The target is alpha-ribazole phosphatase from Urinicoccus, possibly just one domain of it: MKISLIRHGQSQANVEGVYASIDTPLTSLGQESLKFLAQKPPQGDLYVSPAKRAIQTAEGIFSRPGKIEDRLLEISYGALEGLTFSQSQDSYPQEVKTWLENPFDNGPPQGESIKQLLDRVEDLLHSWIQKDHDVVAVTHEGVIRAFLALAVGKKESYFNFFIENASLSSLRVEGGFTQILQINYK

The starting design was a 68-residue minibinder: NEMAEILFAFIHRYLKNPGFDLDDALKQMRRQARSYGLSEKEAEELVDAFIKLYEEKKKKKKEEEEEK

In silico complex, binder last:
């Protein structure tokens, strides 16, 4: 089976330099950047993160509704949502320091660790493998990095991936073996 | 958000493998900040945060060795 992963277009949080929330919308540039994928959308069962920016991205690419999938939500930044990086350090100095030193085991206040993200992405991947249908997912950088780290079989490789807005990354799963086909196709 | 993600990648890379050239790491961090569309102010803020964490980790490690 093939899994096609789309990172949402540029959002207002990207422009403002703040931690995004579920309601953060696409920018005008983010909307316009979807034309490439809209010309030849990847095929498969369509899943969409419940975040507004992912829903808007799916609507800009596909002429059909996708199924909302909560496990496709970006890593939760919890209490840091709406803050800049500097504001988060000022408001939660010790919590942010602990998080930055070991983000695999620690999350920001009321947020997720990378381990928690990897666990829910792995659970989702197993559920798609059992259905054995081609999948298209509209999601976020952290989720795509988690899929790629799982495909490599080394969870620490999470930080080795940079994923562009409005890009297509794809995997092939065959007999429990996962191959990376593309990263950042635009 | 994007600043935090860049910082994580570089902290993980350098704090776990401390043999890397700091000046080269800072150059790469600035380049990646620009590719994300961060301002020069944001890029220097990111660099300053990394230097603080890197130097703090070095001090802690040295203090632990002296106590043993």
């Amino acid at each position: 089976m093939k899994i096609s992963l789309i990172r949402h277009g540029q959002s207002q949080a990207n422009v403002e330099g703040v931690y995004a929330s579920i309601d953060t919308p696409l920018t005008s540039l983010g909307q316009e950047s979807l034309k490439f994928l809209a010309q030849k959308p990847p095929q498969g069962d369509l899943y969409v993160s419940p975040a507004k920016r992912a829903i808007q991205t799916a609507e800009g690419i596909f002429s059909r509704p996708g199924k909302i999938e909560d496990r496709l939500l970006e890593i939760s930044y919890g209490a840091l949502e709406g803050l800049t990086f500097s504001q988060s350090q000022d408001s939660y100095p010790q919590e942010v320091k602990t998080w930055l030193e070991n983000p695999f085991d620690n999350g920001p206040p009321q947020g997720e660790s990378i381990k928690q993200l990897l666990d829910r992405v792995e659970d989702l991947l197993h559920s798609w493998i059992q259905k054995d249908h081609d999948v298209v997912a509209v999601t976020h950088e952290g989720v795509i990095r988690a899929f790629l780290a799982l495909a490599v079989g080394k969870k620490e490789s999470y930080f080795n991936f940079f994923i562009e807005n409005a890009s297509l990354s794809s995997l092939r799963v065959e007999g429990g073996f996962t191959q990376i086909l593309q990263i950042n196709y635009k | 958000n994007e600043m935090a993600e860049i910082l994580f990648a570089f902290i993980h890379r350098y704090l776990k493998n401390p043999g890397f050239d700091l000046d080269d790491a800072l150059k790469q961090m600035r380049r990646q900040a620009r590719s994300y569309g961060l301002s020069e102010k944001e890029a220097e803020e990111l660099v300053d945060a990394f230097i603080k964490l890197y130097e703090e980790k070095k001090k802690k490690k040295k203090e632990e060795e002296e106590e043993k």

The site combined a hydrophobic surface (target Y19, F85, W99, L100, P103, F159 and F162) with polar and charged residues, including R7, N14, Y77, S86, E141 and R145. The binder presented mainly helix 1, with some help from helices 2 and 3. All structures and binding outcomes here were computed from modelled complexes, not measured.

## Round 1: K52R

Binder K52, in helix 3, had no steady target contact. Predicted binding after K52R moved neither up nor down. The arginine only grazed target Q89, probably too little to matter.

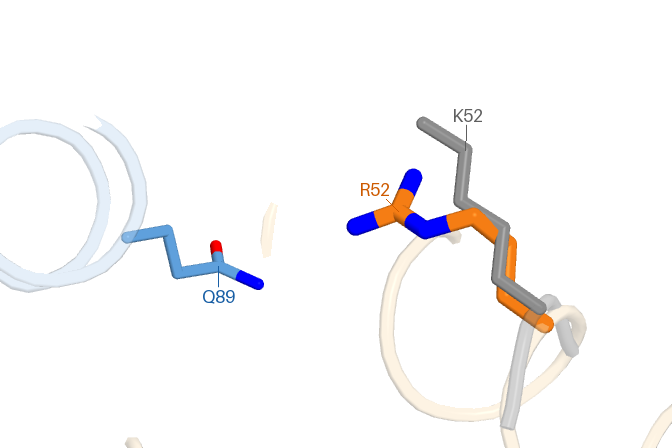
K52R near target Q89, with the old side chain gray, the new one orange and target residues blue. Here and below, any dashes link polar atoms that lie close in one sampled model; a bond that most other predictions lack is treated as absent in the text.

## Round 2: N1L and F8Y

Binder N1 rested on target Y19, while F8 in helix 1 sat against W99, L100, P103 and F159. In the model, N1L with F8Y appeared to compromise binding. No reliable pose emerged. A hydroxyl could be costly in such greasy surroundings, but neither swap was tested alone.

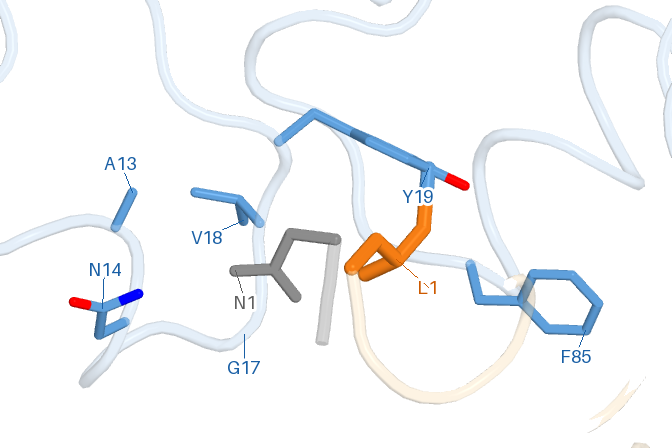
N1L, with target residues including N14, G17, Y19 and F85.

## Round 3: E5Y

Binder E5, in helix 1, hydrogen-bonded to target Y77 and formed a salt bridge with R145. With E5Y, the binder was predicted to grip about the same. The tyrosine hydrogen-bonded to E74 and Y158 and lay against R145 and Y158, perhaps making up for the lost charge pair.

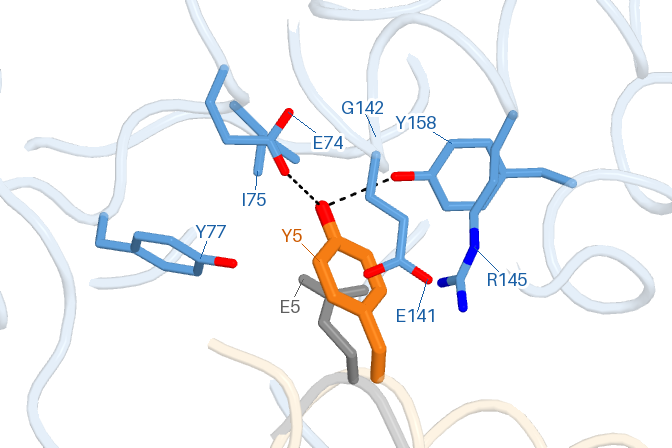
E5Y, with target residues including E74, Y77, R145 and Y158.

## Round 4: E2G

Binder E2, early in helix 1, hydrogen-bonded to target N14. With glycine there, computed binding stayed put. The pose was uncertain, so this only hinted that the bond was dispensable.

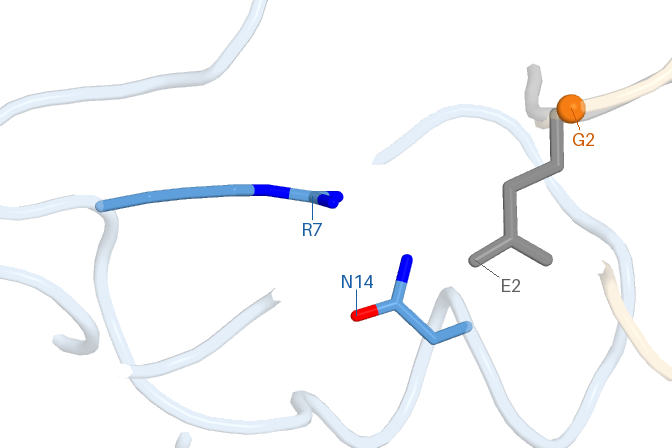
E2G beside target R7 and N14.

## Round 5: H12L

Binder H12, in helix 1, touched target F159 and hydrogen-bonded to the E156 backbone. H12L came out likely on par with the running best. Leucine's side chain cannot make that bond, but without a trustworthy pose there was no telling whether anything compensated.

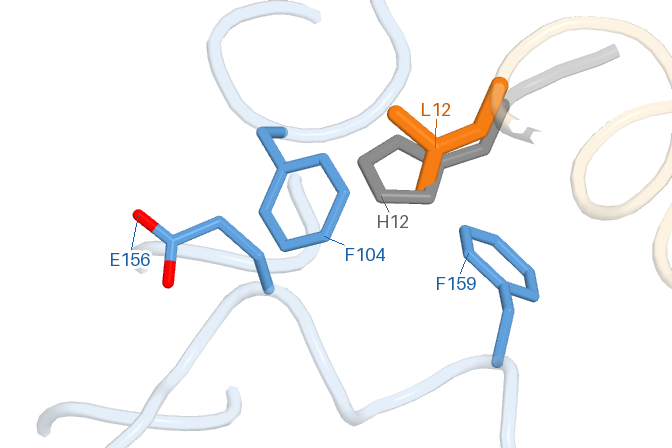
H12L with target F104, E156 and F159.

## Round 6: A4Q and Y36R

Binder A4, in helix 1, touched target Y19 and F85. Y36, in helix 2, lay against E141 and F162 and hydrogen-bonded to E141. Honestly, the A4Q/Y36R mutant looked like an improvement in the model, and it became the running best.

Q4 kept alanine's partners and also reached W99. R36 retained only the F162 contact, and binder H12 picked up packing against E156. Glutamine may have filled spare room among the aromatics, and a positive charge may have suited the region around E141, but the credit could not be divided.

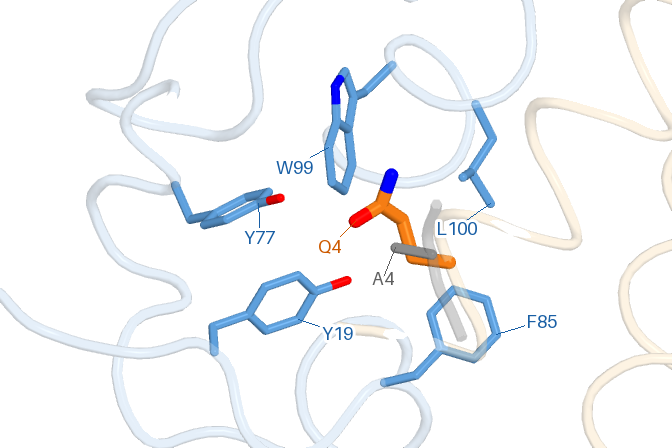
A4Q among target Y19, Y77, F85, W99 and L100.

## Round 7: K41E

Binder K41, in helix 3, made no lasting contact with the target. After K41E, modelled binding was level with the running best. The glutamate found no partner either, which probably explained why reversing the charge mattered so little.

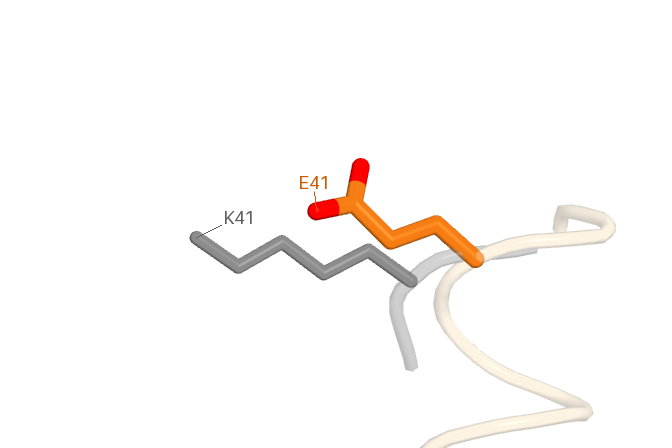
K41E, with no target residue close enough to draw.

## Round 8: E5N

Binder E5 still held target Y77 and R145. By prediction, E5N appeared to be neutral, so it was not kept. The asparagine hydrogen-bonded to E141 and R145, and binder Q4 gained a bond to Y77. Meanwhile, binder L53 came off target L100, and binder K60 moved clear of the like-charged K97. The gains and losses may have cancelled.

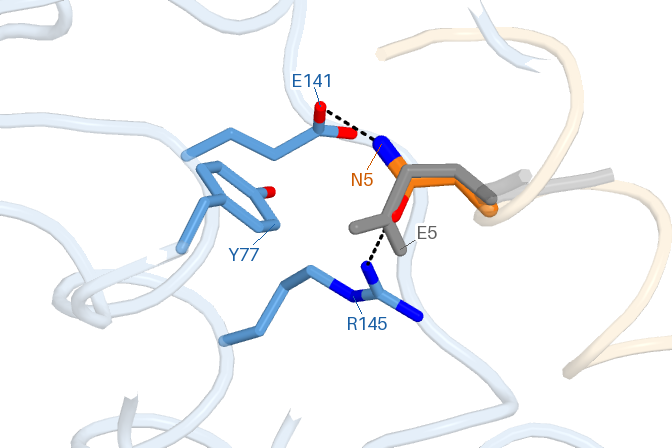
E5N with target Y77, E141 and R145.

## Round 9: D21N

Binder D21 sat in a loop with no regular target partner. With D21N, the modelled grip was about the same. The asparagine also stayed off the interface, so the target presumably barely felt the lost charge.

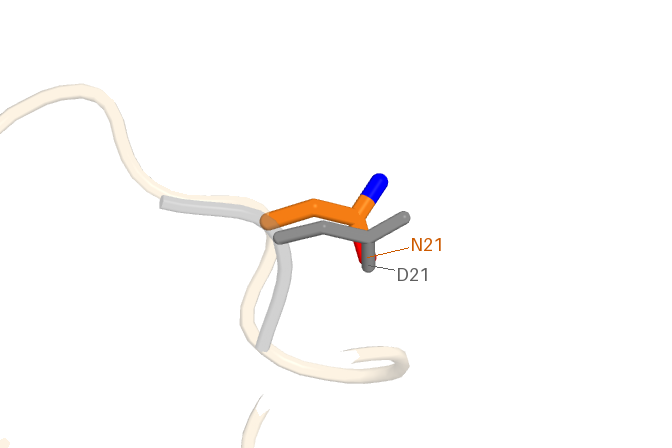
D21N, with no target residue in drawing range.

## Round 10: M3R and R36K

Binder M3, in helix 1, leaned on target F85, and R36 on F162. With M3R and R36K together, predicted binding went down, and no dependable pose was found. Putting a charge against F85 may have hurt, or lysine may have stood in poorly for arginine's flat guanidinium against F162.

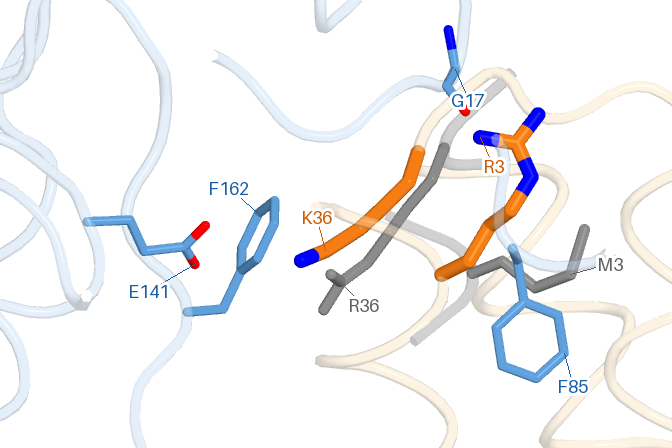
R36K and M3R with target G17, F85, E141 and F162.

## Round 11: E5N and F8M

Binder E5 was paired with target Y77 and R145, and F8 with W99, L100, P103 and F159. E5N plus F8M was, by computation, likely a better binder, and it took over as the running best.

N5 again bonded to E141 and R145, M8 kept all of phenylalanine's partners, and binder R36 came near the like-charged target R7. Since E5N alone had been neutral on the same background, F8M seemed to make the difference, though it may have needed N5. Flexible methionine perhaps fitted this hydrophobic patch better than a rigid ring.

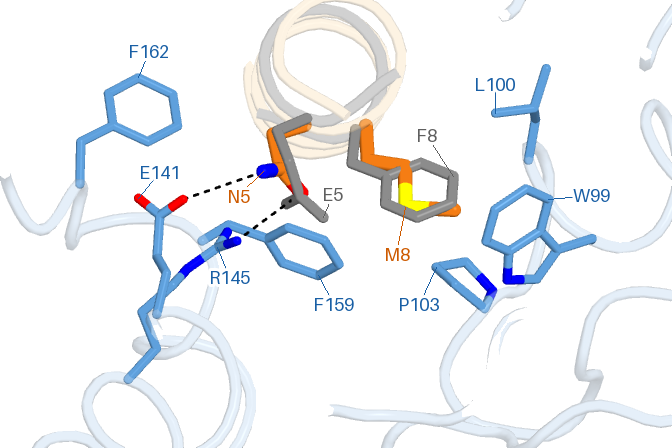
F8M and E5N with target W99, L100, P103, E141, R145, F159 and F162.

## Round 12: E45H

Binder E45, in helix 3, hydrogen-bonded to target S86. The E45H mutant looked like a wash in the prediction. Histidine kept a bond to S86, added one to Q89 and touched F85, but binder Q4 lost Y19, possibly offsetting the gains.

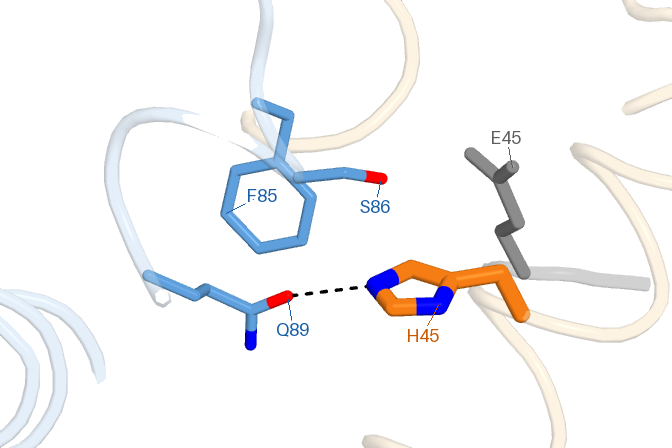
E45H with target F85, S86 and Q89.

## Round 13: M3V

Binder M3 still rested on target F85. Per the model, binding after M3V moved upward, making this the running best. Valine touched the same ring, so the contacts did not explain the gain. A compact side chain may simply have been easier to seat there.

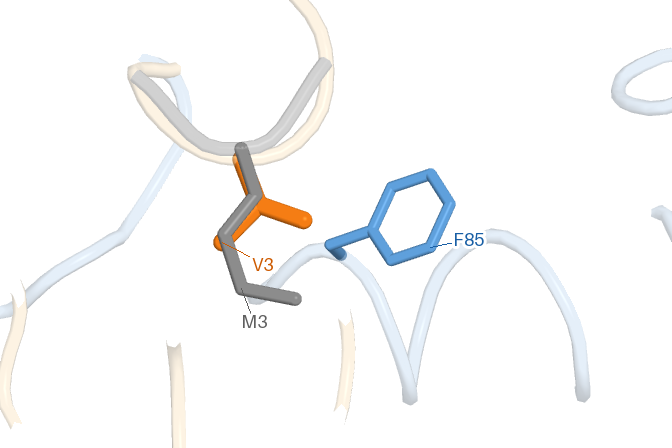
M3V beside target F85.

## Round 14: N1M and P18L

Binder N1 touched target Y19 and hydrogen-bonded to the G17 backbone, while P18, in a loop, had no steady contact. N1M with P18L appeared neutral in the model. M1 lost the bond but spread across G17, V18, Y19, T84 and F85, and binder I6 reached F162. L18 stayed off the target. The wider packing may only have repaid the lost bond.

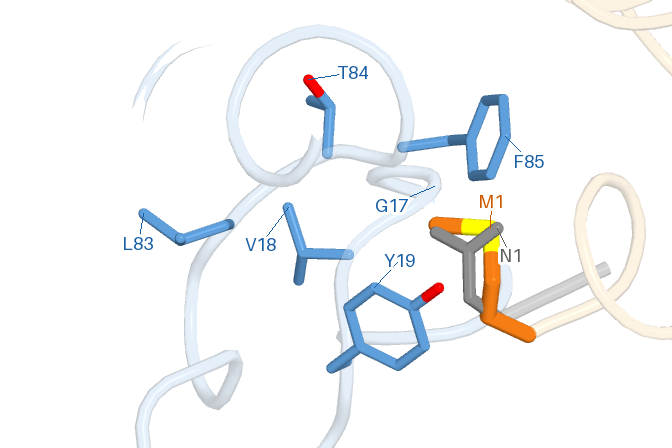
N1M with target G17, V18, Y19, L83, T84 and F85.

## Round 15: L15F

Binder L15, in helix 1, had no consistent target contact. With L15F, the binder was predicted to grip better, and the swap joined the running best. F15 made no steady contact either, and binder H12 lost its packing against E156. The contacts offered no explanation, though an effect on the binder's own fold was possible.

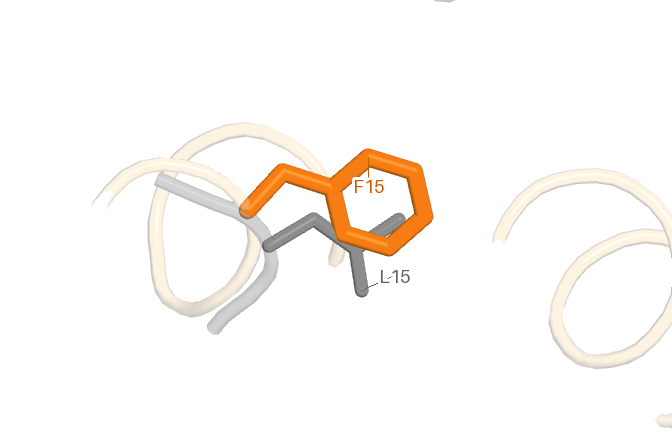
L15F, with no target residue near enough to show.

## Round 16: M8V and E45L

Binder M8 lay against target W99, L100, P103 and F159, and E45 bonded to S86. With M8V and E45L, computed binding went sharply down, and both were dropped.

V8 no longer reached W99, and L45 merely brushed S86. Elsewhere, binder H12 regained E156, and binder E56 formed a salt bridge with K97 while nearing the like-charged E101. An underfilled hydrophobic patch, the missing S86 bond or both could have caused the drop.

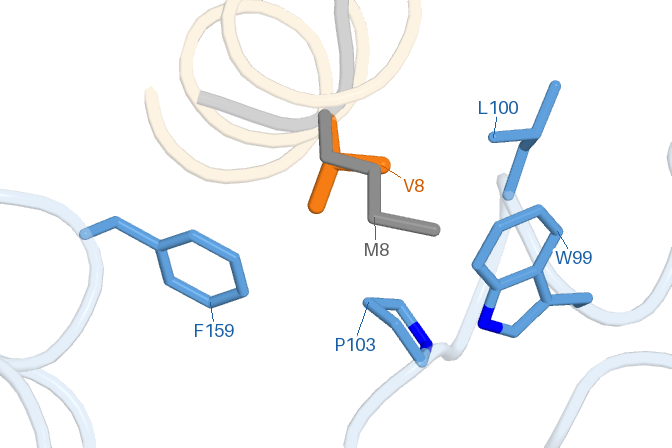
M8V with target W99, L100, P103 and F159.

## What the target wants

The best design came from round 15 and carried M3V, A4Q, E5N, F8M, L15F and Y36R: NEVQNILMAFIHRYFKNPGFDLDDALKQMRRQARSRGLSEKEAEELVDAFIKLYEEKKKKKKEEEEEK

Its predicted binding was far better than the start's, with a confidently modelled interface.

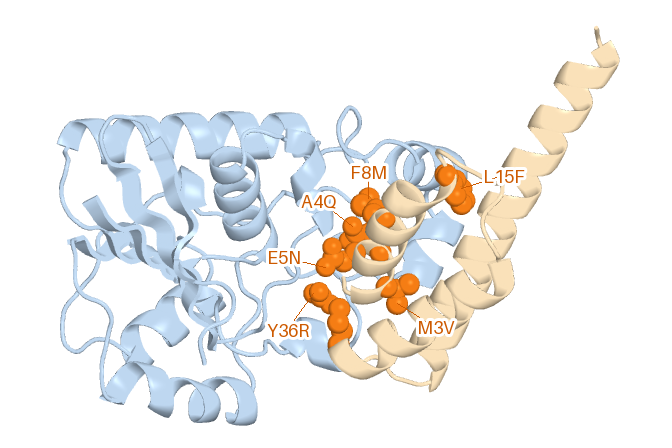
The final complex, with the target pale blue, the binder pale orange and changed side chains as orange spheres.

The predictions favor a hydrophobic face on helix 1. That means compact valine at binder position 3 against target F85, L7 and I11 against L100, and methionine at 8 spanning W99, L100, P103 and F159. Glutamine at 4 reached across Y19, F85 and W99, although its gain was shared with Y36R.

Around that face, they favor polar partners. Position 5 took glutamate, tyrosine or asparagine, each engaging target R145. Binder R36 ended up against F162 and salt-bridged to E141, despite the nearby R7. At 45, both glutamate and histidine supplied a hydrogen bond to S86. Phenylalanine was preferred at 15 for unclear reasons, while swaps at 21, 41 and 52 changed little.

The combinations to avoid, on these predictions, are N1L with F8Y, M3R with R36K, and above all M8V with E45L. None of those swaps was isolated, so the cautious reading is to keep position 8 long and nonpolar, position 3 uncharged, arginine at 36 and a hydrogen-bonding side chain at 45.